Antibody Fv design against ribosomal protein bS18

The site on small ribosomal subunit protein bS18 from Actinomycetes mixes exposed hydrophobic side chains with arginines and aspartates. A binder has to cover the nonpolar surface while leaving those charges paired or solvated. All structures and binding effects described here were computed, and none was measured.

Target sequence: MSPRRADRKPLKPRPNPLDQAGITYIDYKDVGLLRTFLSDRGKIRSRRVTRVTVRQQRQLARAVKNAREMALLPYAPR

Starting heavy and light variable domains: VH: QITLKESGPTLVKPTQTLTLTCTFSGFPPNPYALIDSWIRQPPGKALEWLALIFSSGYKFNNPSLKSRLTVTKDTSKNQVVLTMTNMDPVDTATYYCAREDSFDKTYYWGQGTLVTVSS VL: DIQMTQSPSSLSTSVGDRVTITCRASQGDDDSLAWYQQKPGKAPKLLIYEASKLQSGVASRFSGSGSGTDFTFTISSLQPEDVATYFCQQRYLFQITFGQGTKLEIK

Folding the sequences together gives this model.
Amino acid sequence: MSPRRADRKPLKPRPNPLDQAGITYIDYKDVGLLRTFLSDRGKIRSRRVTRVTVRQQRQLARAVKNAREMALLPYAPR
Amino acid sequence: QITLKESGPTLVKPTQTLTLTCTFSGFPPNPYALIDSWIRQPPGKALEWLALIFSSGYKFNNPSLKSRLTVTKDTSKNQVVLTMTNMDPVDTATYYCAREDSFDKTYYWGQGTLVTVSS
Amino acid sequence: DIQMTQSPSSLSTSVGDRVTITCRASQGDDDSLAWYQQKPGKAPKLLIYEASKLQSGVASRFSGSGSGTDFTFTISSLQPEDVATYFCQQRYLFQITFGQGTKLEIK
């Protein structure tokens, strides 16, 4: 086995935070959880940042839309 | 009047399990936007976040403390409970609970409780 | 795993002076940076949230700026009651990290 170079670290992708926390259902009423995935401008953070799956991103988007329609989240100011 | 109060033992022996309770009072009934946290501060040192829990009951512990932490929420008693196993003298700190209302971006801290871990 | 580098670690200056404290975060795509004031024996007090937004009831001499990885906290004109330790806090998804703090003193 070839020796590893000690000064070259492998890239470590951040784990999927929803899977890590065991979150399987994204409830539109859980405003604190939803805001965790929103920027201060109210946009859902990109998957490059959040490391969630495409399916989870769609669940987040649907939950955020529902929360806004129910006045649990404000619409983004601008 | 809005308050957060930490309660539990102030002296714990090494290897014992610490249990702290945060009791919330005076908050308006908004169950959806709350994020509750436990934070500690060793004397003269930086703050260290321990855990958070959402209104849904979903929780996340500081990975550096791994499985030593359990956080639970009892909405009927307006309480959040921290359990920390295998206490060591390095865990001596003031322990705070904190609450964010993420709808209004309003932040509340308890006064803290000093927990000393010694023989 | 967010790492926060705060500087300076201590600062001694005069009443009326402008104070600047900086934080650098290891992750650049999160703007949930906050600034806290803590006096001895007291719980931390939030001054600035979301990098630049002043918390309700906080004096206007306090301000914050920055984005990405580089953030600045400013006291425009230091007052005697501002003697405290100041620290940044960043939230990256579920992880919360505090800076080591800046002890502010008056000459």
């Amino acid at each position: 086995m070839s020796p590893r170079r000690a000064d070259r670290k492998p890239l470590k992708p951040r784990p999927n935070p929803l899977d890590q926390a065991g979150i399987t259902y994204i409830d539109y009423k859980d405003v604190g959880l939803l805001r965790t995935f929103l920027s201060d401008r109210g946009k859902i953070r990109s998957r490059r940042v959040t490391r969630v799956t495409v399916r989870q991103q769609r669940q987040l988007a649907r939950a955020v839309k529902n929360a806004r329609e129910m006045a649990l989240l404000p619409y983004a100011p601008r | 009047q809005i308050t957060l109060k930490e309660s539990g033992p102030t002296l714990v022996k090494p290897t014992q399990t610490l249990t702290l309770t945060c009791t919330f009072s005076g908050f308006p009934p908004n169950p959806y936007a709350l994020i509750d946290s436990w934070i500690r501060q060793p004397p003269g040192k930086a703050l260290e976040w321990l855990a958070l829990i959402f209104s849904s009951g979903y929780k996340f512990n500081n990975p550096s403390l791994k499985s030593r932490l359990t956080v639970t929420k009892d909405t009927s008693k307006n309480q959040v409970v921290l359990t920390m196993t295998n206490m060591d003298p390095v865990d001596t700190a003031t322990y705070y609970c904190a609450r964010e209302d993420s709808f209004d971006k309003t932040y509340y801290w308890g006064q803290g409780t000093l927990v000393t871990v010694s023989s | 795993d967010i790492q926060m580098t705060q500087s300076p670690s201590s600062l001694s200056t005069s009443v009326g002076d402008r104070v600047t404290i900086t934080c650098r975060a290891s992750q650049g795509d999160d703007d949930s940076l906050a600034w806290y004031q803590q006096k001895p024996g007291k719980a931390p007090k939030l001054l600035i949230y979301e990098a630049s937004k002043l918390q309700s009831g906080v004096a206007s001499r306090f301000s914050g700026s920055g984005s990405g990885t580089d953030f600045t906290f400013t006291i425009s004109s230091l007052q005697p009651e501002d003697v405290a330790t100041y620290f940044c806090q960043q939230r990256y998804l579920f992880q919360i990290t505090f800076g080591q703090g800046t002890k502010l003193e008056i000459k």

Numbering is sequential along each chain. Antibody residues are marked heavy or light, and all others belong to the target. Each mutant was built on and compared with the reference, the best design so far, and its mutations were carried forward only if it became the new reference.

Mutating light aspartate 30 to glutamine had essentially no effect on predicted binding. This CDR-L1 residue had only grazed Arg45, and the amide hydrogen-bonded to it, perhaps making up for the lost charge.

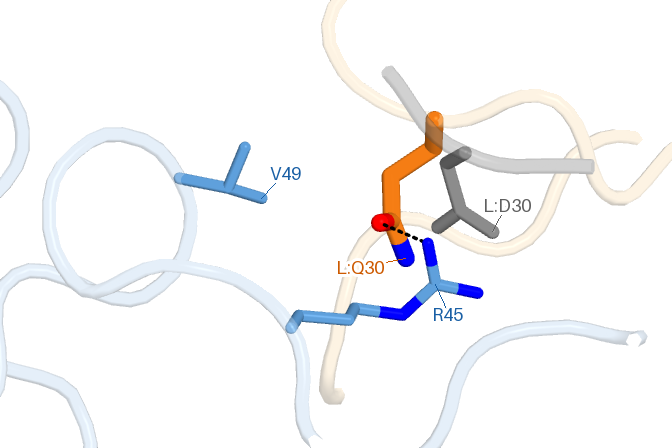
Light aspartate 30 (gray) to glutamine (orange), with target Arg45 and Val49 in blue. Each close-up shows one of several predicted models, with close polar atoms joined by dashes; the text follows the consensus of the predictions, so the two can differ.

In our computational screen, light aspartate 29 to glutamate was predicted to leave binding about the same. In CDR-L1, the aspartate had a salt bridge to Arg48, a backbone hydrogen bond to Arg45 and contact with Val49. Glutamate merely rested against Arg45, suggesting that those interactions were dispensable here.

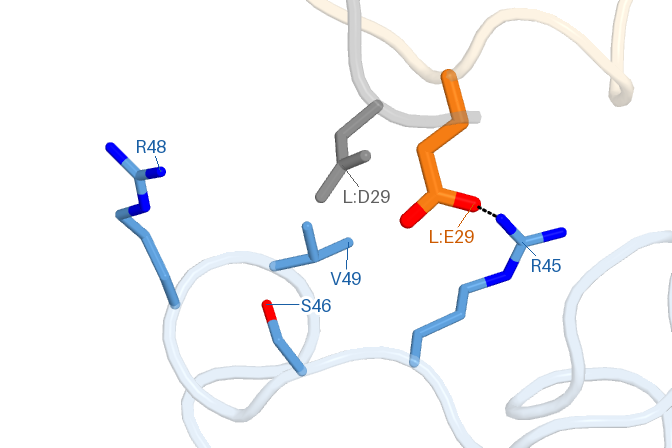
Light aspartate 29 to glutamate, with Arg45, Arg48 and Val49.

Per the run, light aspartate 30 to glutamate with light phenylalanine 94 to valine appeared neutral for modelled binding. In CDR-L3, the ring had covered Pro17, Ala21, Ile23, Leu33, Thr36 and Phe37, a patch that valine hardly reached. The glutamate's new salt bridge with Arg41 may have compensated.

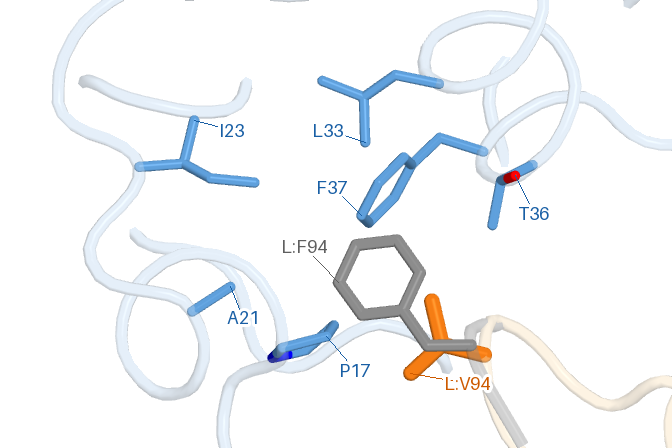
Light phenylalanine 94 to valine, with Pro17, Ile23, Leu33 and Phe37.

Heavy phenylalanine 60 to serine with light glutamate 50 to tyrosine made little difference to computed binding. Serine gave up a CDR-H2 contact with Gln20, while tyrosine in CDR-L2 stayed against Asp40 without the glutamate's repelling charge. Loss and gain may have cancelled.

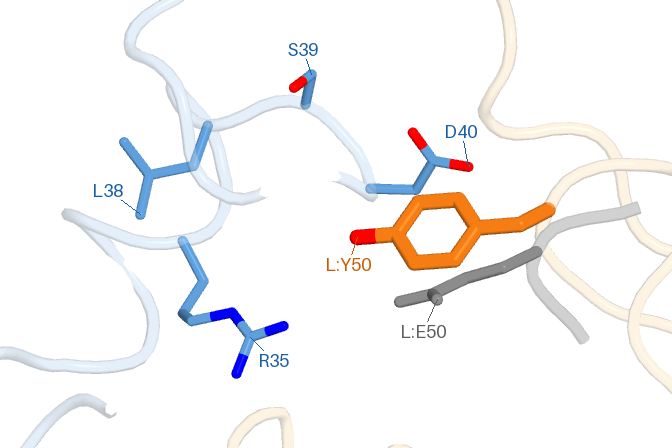
Light glutamate 50 to tyrosine, with Arg35 and Asp40.

Light glutamate 50 to asparagine with light arginine 91 to threonine was predicted to leave binding largely unchanged. Asparagine hydrogen-bonded to Asp40, which also gained a salt bridge from light Lys53. Threonine lost the arginine's hydrogen bond from CDR-L3 to Thr36, possibly offsetting the better charge match.

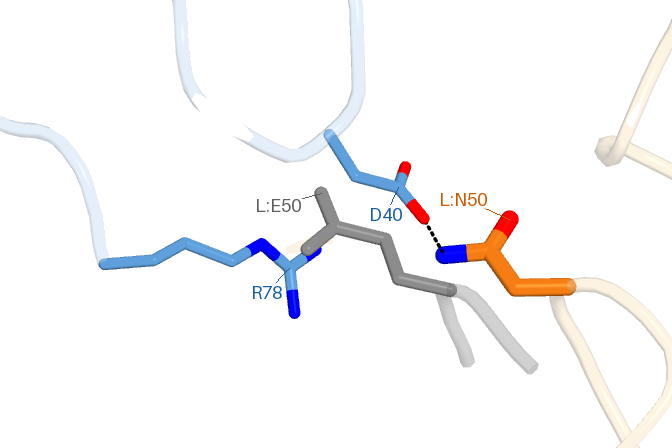
Light glutamate 50 to asparagine, with Asp40 and Arg78.

Heavy serine 55 to aspartate with light glutamate 50 to glutamine appeared neutral in the predictions. Glutamine replaced the like-charge contact at Asp40 with a hydrogen bond, while the CDR-H2 aspartate lost the serine's faint contact with Asp30. Elsewhere, heavy Phe103 left Leu72 and Leu73.

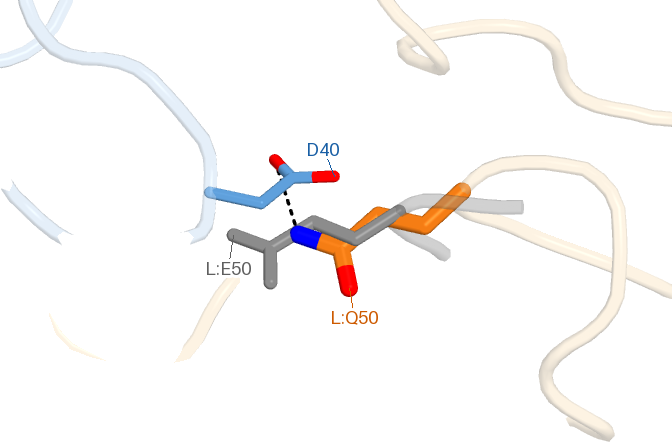
Light glutamate 50 to glutamine, with Asp40.

Heavy phenylalanine 103 to aspartate with light serine 32 to asparagine improved predicted binding, and this mutant became the reference. In CDR-H3, packing against Leu72, Leu73 and Pro74 gave way to a salt bridge with Arg35, which no longer sat near the positive heavy Lys105. The CDR-L1 asparagine lost the serine's hydrogen bond to Arg45. Better charge pairing at Arg35 is a plausible cause, but neither mutation was tested alone.

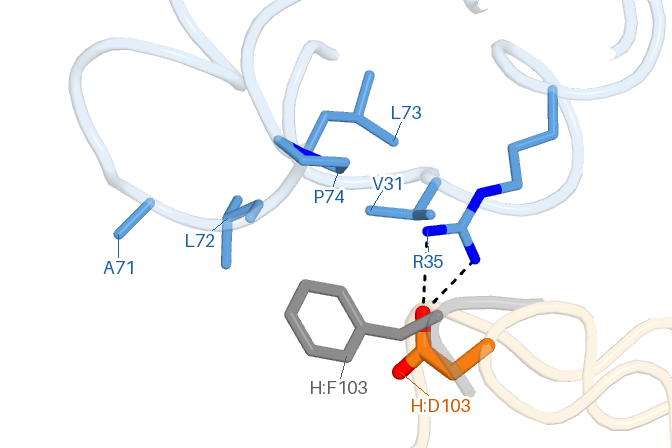
Heavy phenylalanine 103 to aspartate, with Arg35, Leu72, Leu73 and Pro74.

In the screen, light aspartate 29 to tryptophan with light tyrosine 92 to valine was predicted to leave binding much as it was. Tryptophan traded the Arg48 salt bridge for packing against Arg45 and Val49. That may have balanced the loss of the CDR-L3 tyrosine, which had lain against and hydrogen-bonded to Arg14 and Val49.

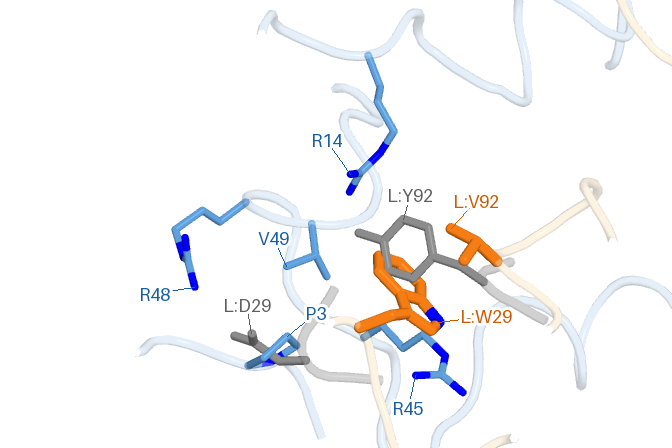
Light aspartate 29 to tryptophan and light tyrosine 92 to valine, with Arg14, Arg45, Arg48 and Val49.

Per the run, heavy serine 102 to glutamine appeared to compromise modelled binding. The CDR-H3 serine had only brushed Val31, Gly32 and Arg35. Glutamine leaned on Arg35, but the heavy Ser56 backbone hydrogen bond to Asp30 and the light Arg91 bond to Thr36 disappeared, suggesting that extra bulk shifted the interface.

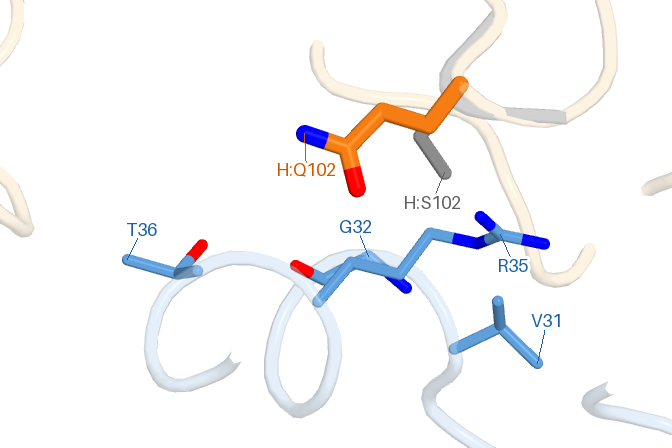
Heavy serine 102 to glutamine, with Val31, Gly32, Arg35 and Thr36.

Heavy isoleucine 35 to leucine with heavy serine 102 to aspartate greatly weakened predicted binding. Leucine lost the CDR-H1 packing against Gly32, and the backbone bond from heavy Tyr32 to that glycine went too. The aspartate formed no salt bridge with nearby Arg35. Either mutation could have been responsible.

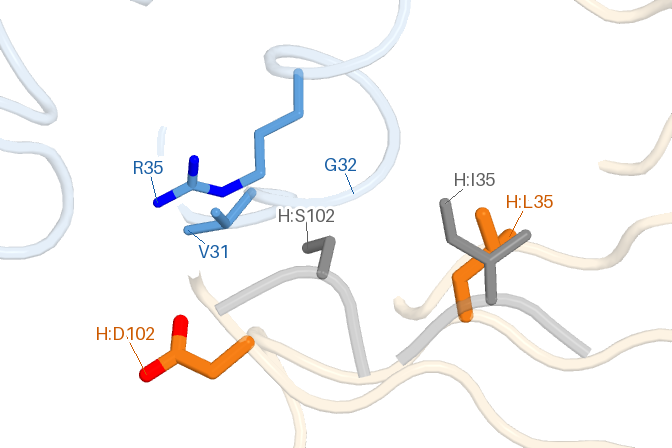
Heavy serine 102 to aspartate and heavy isoleucine 35 to leucine, with Val31, Gly32 and Arg35.

Heavy tyrosine 32 to asparagine with light aspartate 30 to leucine was predicted to strengthen binding, and both mutations entered the reference. The CDR-H1 asparagine kept the Lys29 contact and the backbone bonds to Val31 and Gly32, and added packing against Val31. Leucine exchanged a salt bridge with Arg45 for packing against Arg45 and Val49. A closer fit at either position could explain the gain.

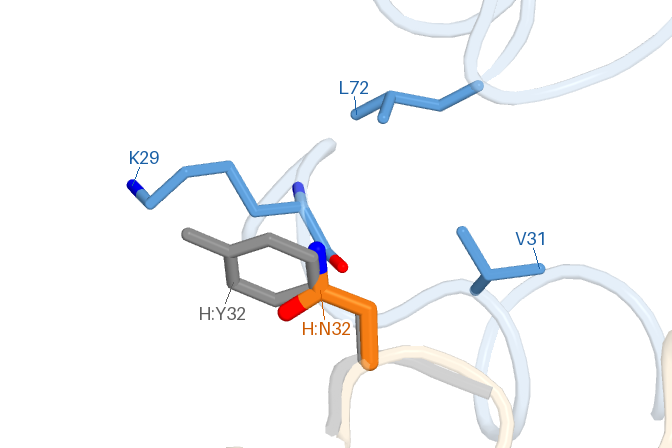
Heavy tyrosine 32 to asparagine, with Lys29, Val31 and Leu72.

Light aspartate 29 to valine appeared to compromise computed binding severely. The Arg48 salt bridge vanished and valine found no lasting partner, while light Leu30 left Val49 and light Arg91 lost Thr36. Glutamate and tryptophan had shed the same bridge without apparent cost, but both touched Arg45 and had an aspartate as light residue 30. Either difference may have mattered.

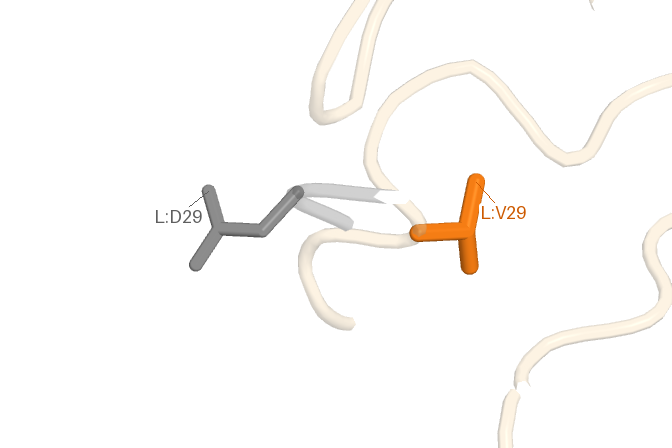
Light aspartate 29 to valine, with the old binder laid onto the new pose and no target residue near enough to draw.

Heavy phenylalanine 54 to asparagine sharply weakened predicted binding. The CDR-H2 ring had lain across Asp30, Gly32 and Leu33, a surface that a small amide would probably cover poorly. The mutant could not be placed reliably on the target, so its contacts were unknown.

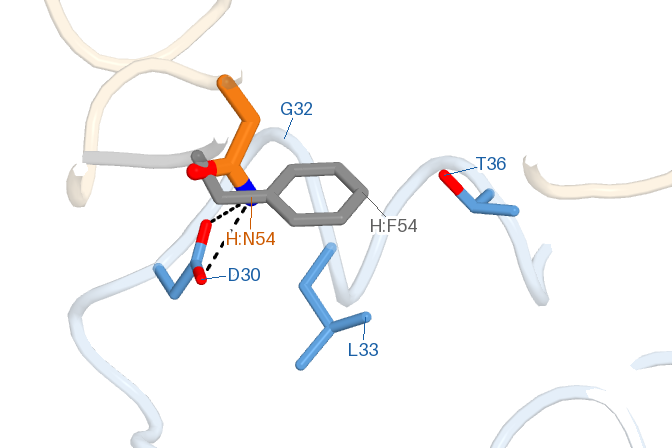
Heavy phenylalanine 54 to asparagine, with Asp30, Gly32 and Leu33.

In the screen, heavy aspartate 103 to glutamate was predicted to leave binding about level. The longer acid lost the salt bridge and only skimmed Arg35 and Leu72. Negative charge in this area may therefore have mattered more than exact pairing.

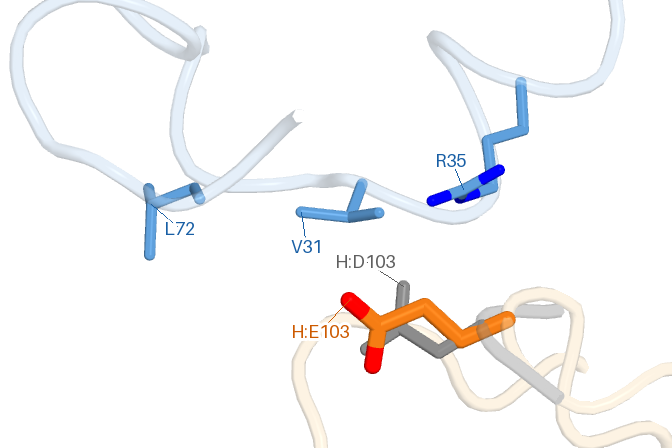
Heavy aspartate 103 to glutamate, with Val31, Arg35 and Leu72.

Heavy serine 55 to asparagine appeared neutral for modelled binding. In this reference the serine hydrogen-bonded to Asp30, whereas asparagine made only marginal contact, so that bond probably contributed little.

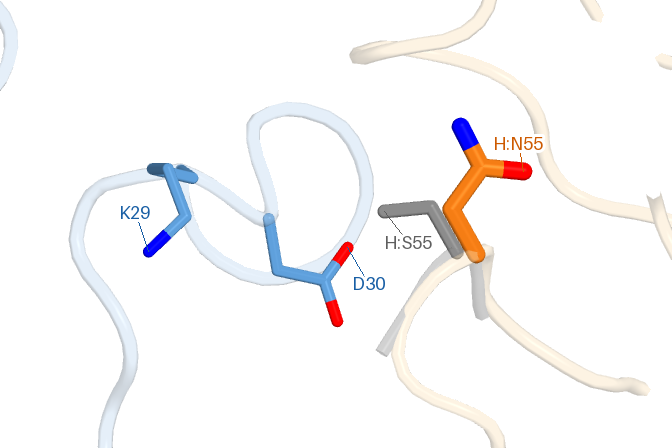
Heavy serine 55 to asparagine, with Lys29 and Asp30.

Heavy phenylalanine 60 to tyrosine with heavy serine 102 to leucine greatly weakened computed binding. Tyrosine kept the packing against Gln20 and Ala21 and added a hydrogen bond to Gln20. Leucine pressed against Gly32 and Arg35 but lost the serine's backbone bond to Arg35, and light Arg91 again released Thr36. Crowding at heavy position 102 would fit the glutamine result, although leucine was not tested alone.

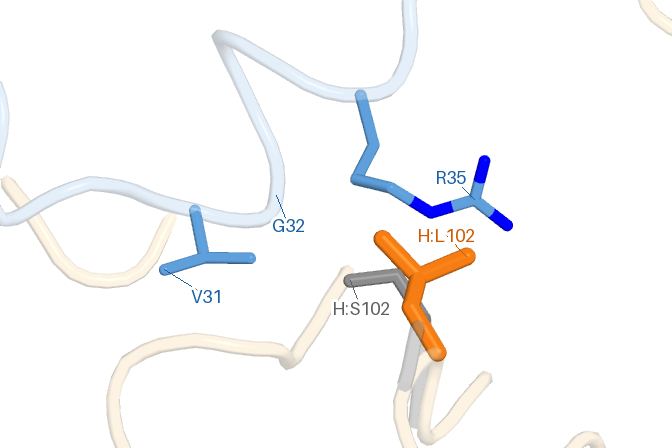
Heavy serine 102 to leucine, with Val31, Gly32 and Arg35.

Heavy tyrosine 58 to asparagine was predicted to strengthen binding, giving a new reference. This CDR-H2 residue stayed against Ile23 but lost its hydrogen bond to the Tyr25 backbone. Light Phe94 gained contact with Leu18, while heavy Ser102 stopped packing against Arg35. These contacts did not clearly explain the gain.

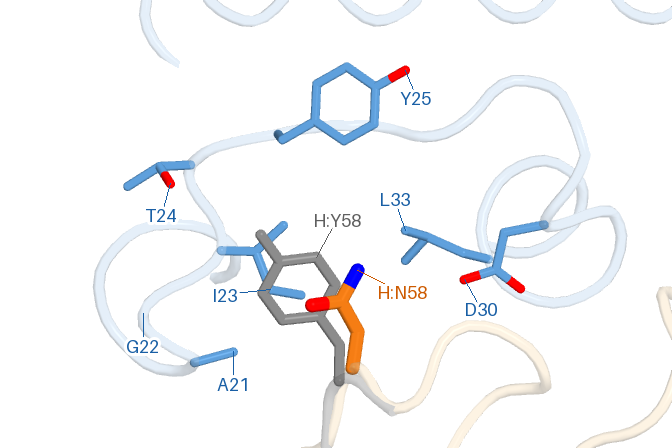
Heavy tyrosine 58 to asparagine, with Ile23 and Tyr25.

That mutant was the best overall and was predicted to bind far better than the start. It carried heavy Asn32, Asn58 and Asp103, and light Leu30 and Asn32.

Final sequences: VH: QITLKESGPTLVKPTQTLTLTCTFSGFPPNPNALIDSWIRQPPGKALEWLALIFSSGNKFNNPSLKSRLTVTKDTSKNQVVLTMTNMDPVDTATYYCAREDSDDKTYYWGQGTLVTVSS VL: DIQMTQSPSSLSTSVGDRVTITCRASQGDLDNLAWYQQKPGKAPKLLIYEASKLQSGVASRFSGSGSGTDFTFTISSLQPEDVATYFCQQRYLFQITFGQGTKLEIK

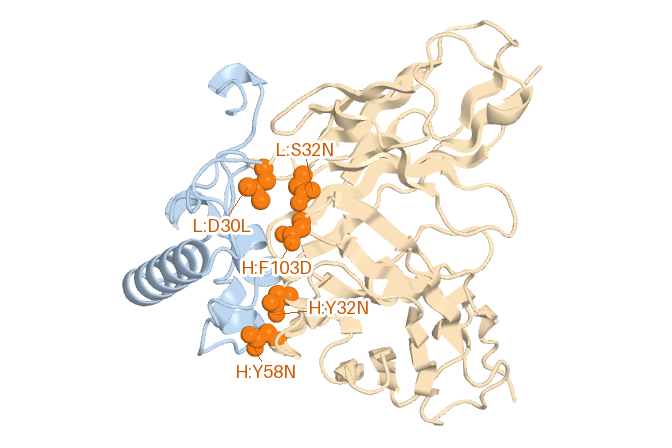
The final complex, with the target pale blue, the binder pale orange and side chains that differ from the start as orange spheres.

The predictions favored a close fit over the target's Asp30 to Leu33, supplied by aromatic heavy Phe54, branched heavy Ile35 and the backbone of heavy Asn32. Near Arg35 they favored an acid at heavy position 103 beside a small serine at 102. Nonpolar light Leu93 and Phe94 covered the patch around Pro17 and Phe37, although the ring was replaceable in one paired mutant. Asparagine was preferred to tyrosine at heavy position 58, and light Leu30 against Arg45 and Val49 belonged to a favored pair.

The predictions argued against enlarging heavy Ser102, replacing heavy Phe54 with a small polar residue, and putting valine in place of light Asp29 beside light Leu30. Added hydrogen bonds, including those to Asp40, were no reliable sign of stronger predicted binding.